The starting design was a 64-residue minibinder with four helices, set against the strands and loops of a retroviral aspartyl protease from a Dehalococcoidia bacterium.

Target sequence: MRALEIQVRVRNPLGGDYEKATMTVDTGASYSKLPSSLLEKLGIEREPQPYPVVLADDRVEEYSIGQASFEIAGPARTSPVLFGEEGIALLGATSLQALGLIPDTQNHELVDAKLLMVGMRSADNSATGYPL

Starting binder: MAERLLEAIGKMQPMSGEEYERRKEKYNSKSDEELSESFKKIIESAERVGNTAMAEEFKRAYNQ

Backbone model:
């Protein structure tokens, strides 16, 4: 089972109420993508420069890009988001990095990257140096 | 030719490591003729959406 879906609280970084979105974790996508209608409801503004994407079939599409606050279980973090089609909700690599989370596909969950660096799941590495 | 195409894409859009490797395998599997067609298709599509800076970047990469 490769698809990992997670409930995310999404809000305008400038303030306001959040909206819930079920997002698919997609480390193959650099930026998150959410329906344009949701981002507009949150009052998230489109940045003036378009964001070009070369698609898998070598066509070029341009997306509007904005900034959204994402919250899962820890502190909310702001990262870029593409204004996408309805029915598409992708949680991308940049948002995961901002949240400090990495996917654990064996356990079908997102885990705190700091806990993996500290080695809390296998051994005490406080004296062994810095692996990253 | 595949390296130039991939590099030009990376200038236009940040890629995760996973996306980069997937595209690298895709383009490395193509012949020079197929790579030329990919360049031309991207250039034409960039022009169609009005992104002349992107079109010029790929033209430059193609003609290296």

The binder's first loop and the beginning of helix 2 lay along the target loop from Thr27 to Tyr31. Ile9, Ile42 and Met54 covered a nonpolar patch formed by the target's Pro52, Val54 and Val60, while Lys26, Tyr27, Lys30, Ser38 and Lys41 surrounded target Asp58. All structures and changes in binding described here were computed, with nothing measured at the bench. Each mutant was built on the baseline, the best design up to that point, and compared with it.

Phenylalanine in place of Pro14, in the first loop, came out ahead in the prediction. Proline had rested against the target's Tyr31 and Tyr51, with a backbone hydrogen bond to its Ser30. Phenylalanine lay against target Ser30, Tyr31 and Thr94, and its backbone bonded to target Tyr51. The larger ring probably filled this space better, and removing proline also frees a backbone NH for bonding. The edit was kept.

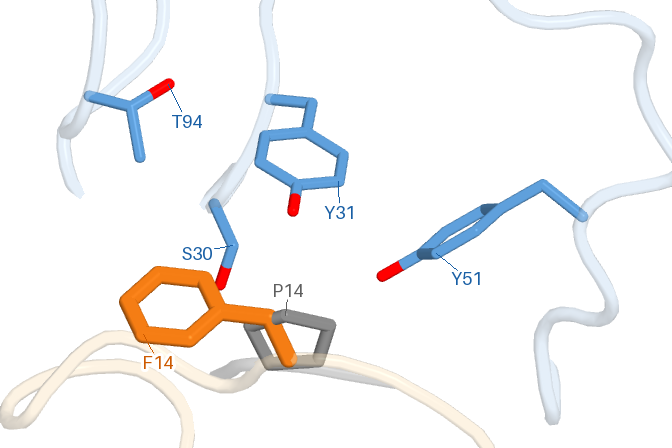
Phenylalanine (orange) in place of Pro14 (gray), with target Ser30, Tyr31, Tyr51 and Thr94 in blue. The close-ups each come from a single predicted structure, whose polar contacts are dashed; only those that persist from model to model count as bonds in the text.

Alanine in place of Ser38, in helix 3, left the prediction about level. The serine's hydrogen bond to target Asp58 disappeared, as did the salt bridge from binder Lys30, suggesting that the aspartate had partners to spare. The baseline kept serine.

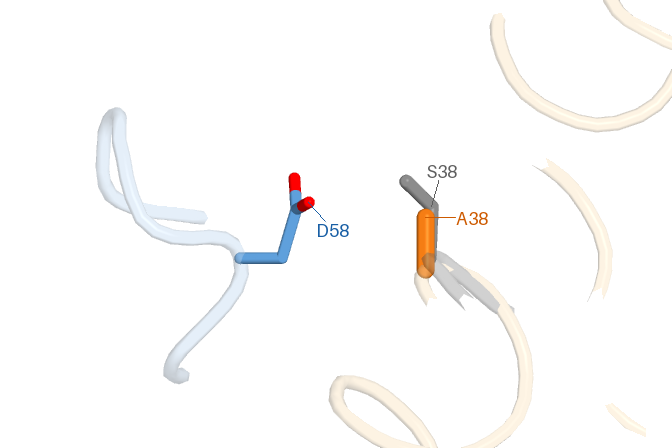
Alanine in place of Ser38, beside target Asp58.

A mutant with valine in place of both Arg23 and Tyr27, and histidine in place of Ile42, came out far behind in the prediction. From helix 2, Arg23 had bonded to the backbone of target Val54 and Tyr27 to target Asp58, while Ile42 in helix 3 touched both. The mutant could not be placed reliably, so its contacts were unknown and no single edit could be blamed.

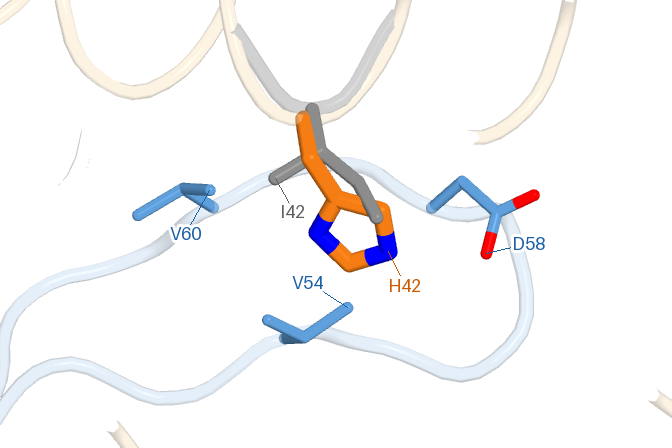
Histidine in place of Ile42, laid onto the earlier pose, near target Val54, Asp58 and Val60.

Histidine in place of Tyr27, on its own, was computed to be strongly unfavorable. Again no dependable pose emerged. The shorter, more polar ring may have suited the space beside target Asp58 poorly, but there were no new contacts to confirm this.

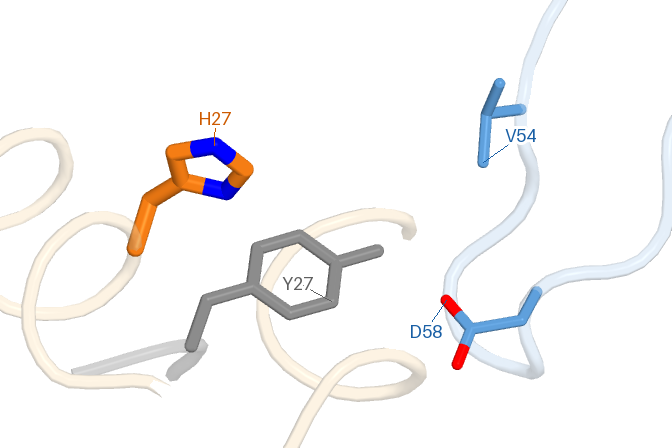
Histidine in place of Tyr27, laid onto the earlier pose, with target Val54 and Asp58.

Glutamine in place of Ser16, arginine in place of Lys41 and leucine in place of Ile42 were together computed to be favorable. In the first loop, Gln16 retained serine's backbone bond to target Ser30 and reached farther, hydrogen bonding to Thr94 and Gln97 on a target helix. Arg41 traded lysine's bond to the backbone of target Asp57 for a salt bridge with target Asp58, and Leu42 sat much as isoleucine had. Binder Glu19 also gained a bond to the backbone of target Ser30. The new polar contacts plausibly helped, though no edit was isolated. All three entered the baseline.

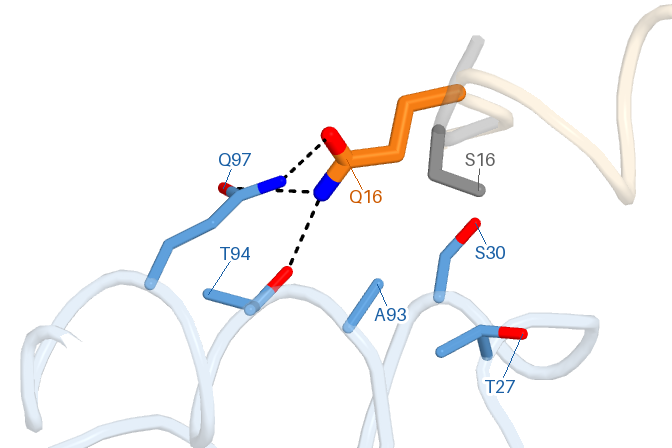
Glutamine in place of Ser16, among target Thr27, Ser30, Ala93, Thr94 and Gln97.

With methionine in place of Glu19, phenylalanine in place of Lys26 and alanine in place of Arg48, the design fell behind in the prediction. In helix 2, Met19 lost glutamate's hydrogen bonds to target Ser30. Phe26 leaned on target Ala56, where lysine had bonded to that residue's backbone and paired with target Asp58. Position 48 had no lasting contact in either form. Losing polar partners seemed the likeliest cost.

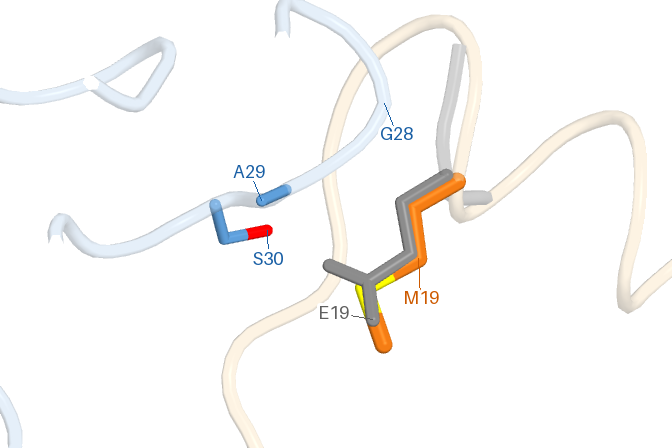
Methionine in place of Glu19, by target Gly28, Ala29 and Ser30.

Histidine in place of Arg41 was computed to be roughly neutral, and arginine stayed. The salt bridge to target Asp58 gave way to a glancing contact, another sign that this crowded aspartate could lose a partner at little cost.

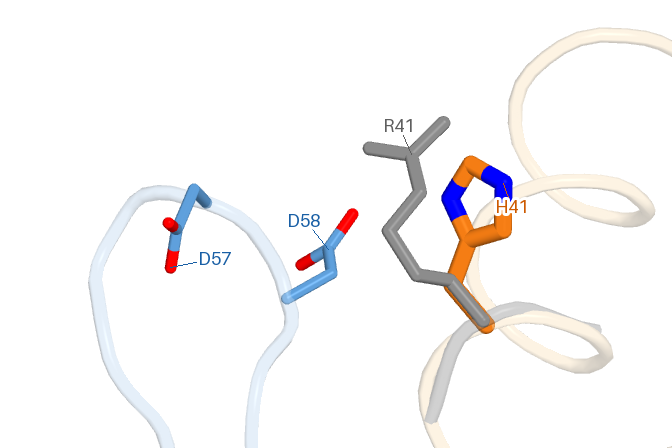
Histidine in place of Arg41, with target Asp57 and Asp58.

The prediction put histidine in place of Asn51 behind the baseline. From the loop after helix 3, asparagine had hydrogen bonded to target Glu62, whereas histidine simply rested against that glutamate and target Pro52. The added surface apparently did not repay the lost bond.

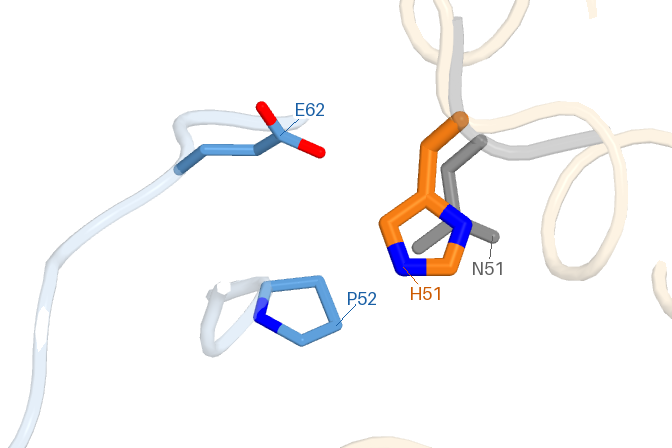
Histidine in place of Asn51, next to target Pro52 and Glu62.

Combining phenylalanine in place of Glu19, methionine in place of Tyr27 and asparagine in place of Ser38 was computed to be very unfavorable. Glu19 had hydrogen bonded to target Ser30, and the other two to target Asp58. Disturbing both sites at once may have been too much, but the resulting pose was too uncertain to interpret.

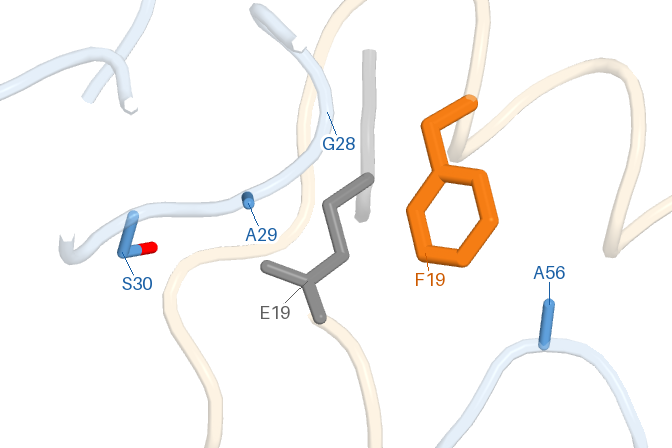
Phenylalanine in place of Glu19, with target Gly28, Ala29, Ser30 and Ala56.

Valine in place of Ile9, alanine in place of Glu19 and arginine in place of Ser38 came out far behind in the prediction. Val9, in helix 1, still met target Val54, and Arg38 turned serine's hydrogen bond with target Asp58 into a salt bridge. Ala19, however, lost the bonds to target Ser30, and binder Phe14 came away from target Ser30 and Tyr31. Extra charge at the aspartate seemingly could not offset a looser hold on the target loop, although the edits were not separated.

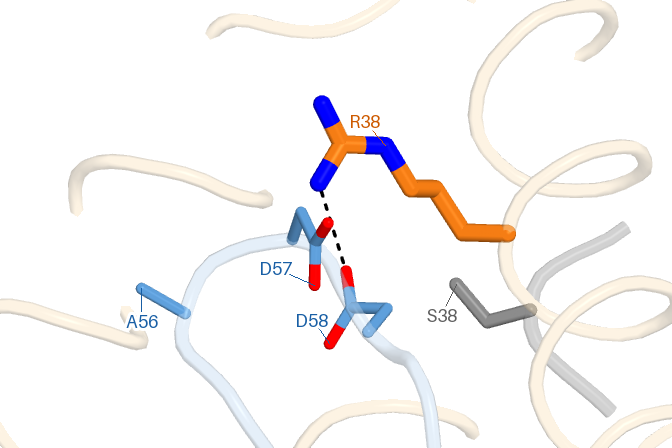
Arginine in place of Ser38, near target Ala56, Asp57 and Asp58.

Isoleucine in place of Tyr27 came out about even in the prediction and was not adopted. It made no consistent target contact, and target Asp58 lost both the tyrosine's hydrogen bond and the salt bridge from binder Lys26. That hydrogen bond therefore looked dispensable here, and its loss alone was a poor explanation for the histidine result. Nonpolar bulk might matter more, but the baseline had also changed between the two mutants.

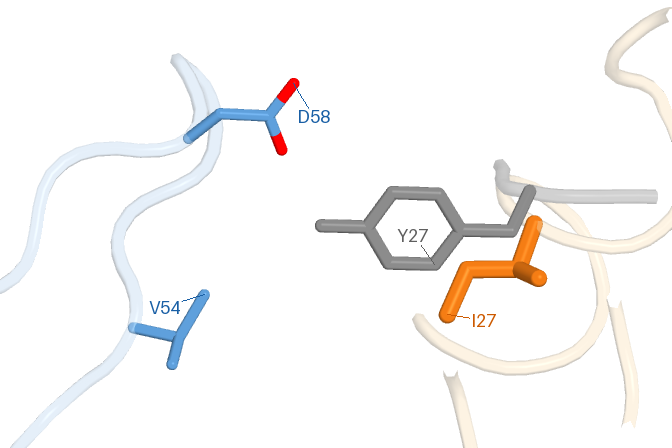
Isoleucine in place of Tyr27, with target Val54 and Asp58.

Phenylalanine in place of Met15, in the first loop, was computed to be highly unfavorable. Both side chains only grazed target Ser30, so their own contacts did not explain the drop. Elsewhere, binder Gln16 lost its bond to target Thr94, Glu18 its contact with target Gly28, and Arg41 its salt bridge. The rigid ring may have altered how the loop sat.

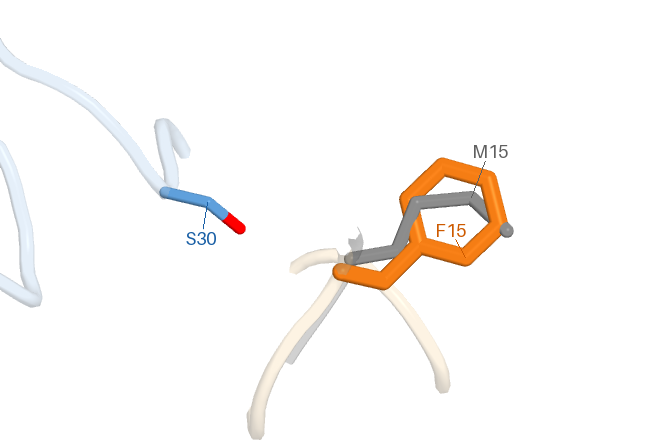
Phenylalanine in place of Met15, beside target Ser30.

A mutant carrying tryptophan in place of Phe58, in the binder's helix 4, came out behind in the prediction. Phenylalanine had scarcely reached target Val54 and Val60, while tryptophan pressed against both, and binder Met12 gained contact with target Pro52. These additions did not account for the result, though the larger ring may have crowded its neighbors.

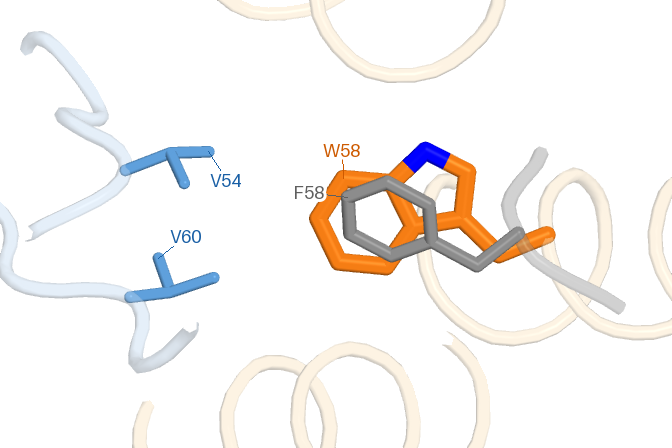
Tryptophan in place of Phe58, with target Val54 and Val60.

Tyrosine in place of Met12, at the end of helix 1, moved the design ahead in the prediction. Like methionine, it only brushed target Tyr51 and Pro52, but binder Gln16 now also lay against target Ser30 and Ala93. The benefit may thus have been indirect, through the seating of the adjoining loop. This mutant became the baseline.

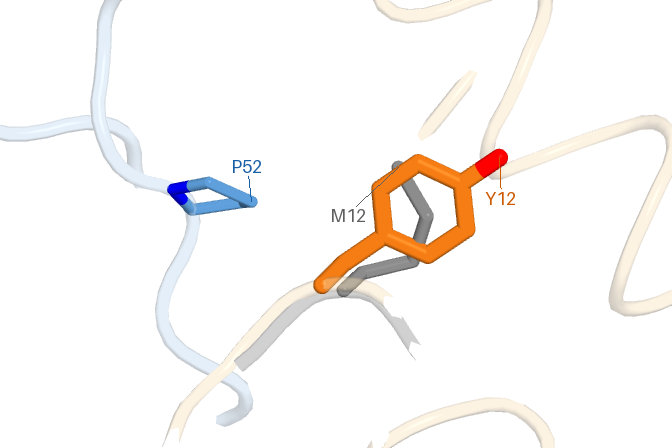
Tyrosine in place of Met12, near target Pro52.

Leucine in place of Gln13, proline in place of Phe14 and serine in place of Gln16 were jointly computed to be strongly unfavorable. Gln13 had lain against target Tyr51 and Val53 and bonded to the backbone of target Val54, whereas leucine merely touched Val54. The restored Pro14 and Ser16 did not recover their starting contacts and sat near target Gly28, with the bonds to the target helix gone. Binder Tyr12 now paired its backbone with that of target Val54, suggesting that the whole loop had slipped.

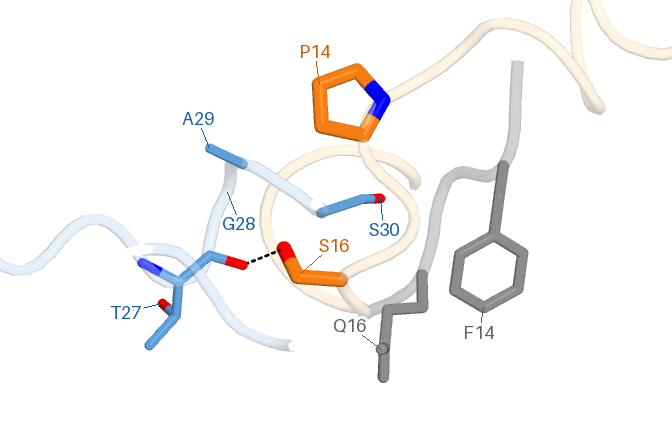
Serine in place of Gln16 and proline in place of Phe14, with the old binder laid onto the new pose by target Thr27, Gly28, Ala29 and Ser30.

Arginine in place of Gln13 landed far behind in the prediction. It preserved the contacts with target Tyr51 and Val53 but lost the hydrogen bond to the backbone of target Val54. Glutamine's amide can both donate and accept hydrogen bonds, which probably suited this strand edge better than a longer, charged group that only donates.

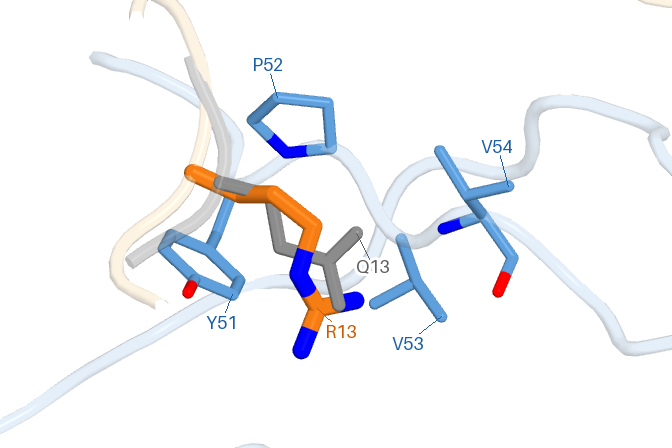
Arginine in place of Gln13, along target Tyr51, Pro52, Val53 and Val54.

Aspartate in place of Tyr12 was computed to be unfavorable by a wide margin. Where tyrosine had made little contact, Asp12 formed backbone hydrogen bonds to target Ser30 and Tyr51. Meanwhile binder Gln13 left target Tyr51, and Phe14 lost both its bond to that residue and its contact with target Tyr31. The new bonds appeared to come at the price of displacing the loop.

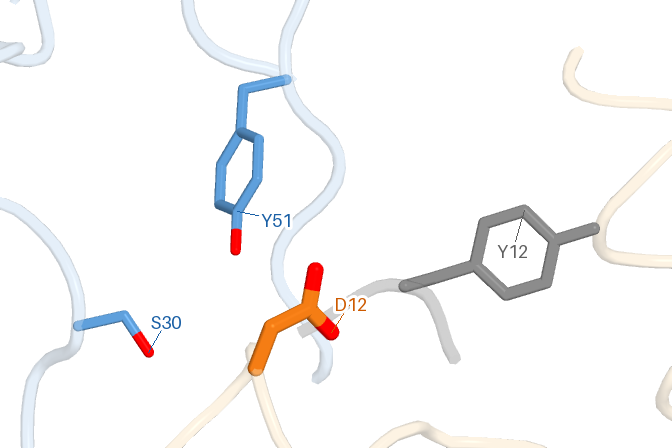
Aspartate in place of Tyr12, with the old binder laid onto the new pose by target Ser30 and Tyr51.

The best design overall carried Tyr12, Phe14, Gln16, Arg41 and Leu42. It came out far ahead of the start in the prediction, with a confidently modelled interface.

Final binder: MAERLLEAIGKYQFMQGEEYERRKEKYNSKSDEELSESFKRLIESAERVGNTAMAEEFKRAYNQ

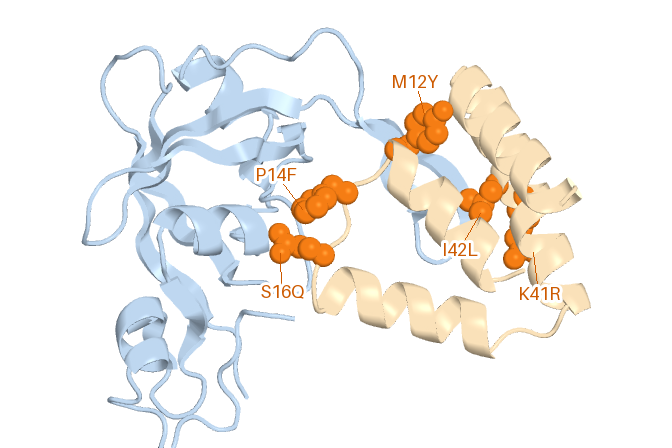
The final complex, with the target pale blue, the binder pale orange and the side chains that differ from the start as orange spheres.

Above all, the predictions favored a well-seated first loop in the binder: glutamine at 13 to bond with the backbone of target Val54, phenylalanine at 14 against target Ser30 and Tyr31, and methionine over phenylalanine at 15, preceded by tyrosine at 12. Glutamine at 16, reaching the target helix, and glutamate at 19, bonding to target Ser30, also looked useful, though both were edited only in combinations. Across the target strands, the best design kept nonpolar side chains at binder positions 9, 42 and 54, with asparagine at 51 to bond to target Glu62.

Target Asp58 was ringed by basic and hydrogen-bonding side chains, yet the predictions tolerated alanine at binder position 38, histidine at 41 or isoleucine at 27, each taken singly. They disfavored histidine at 27 or 51, tryptophan at 58, aspartate at 12 and arginine at 13. New contacts were no guarantee of better predicted binding, particularly when they came with a disturbed first loop.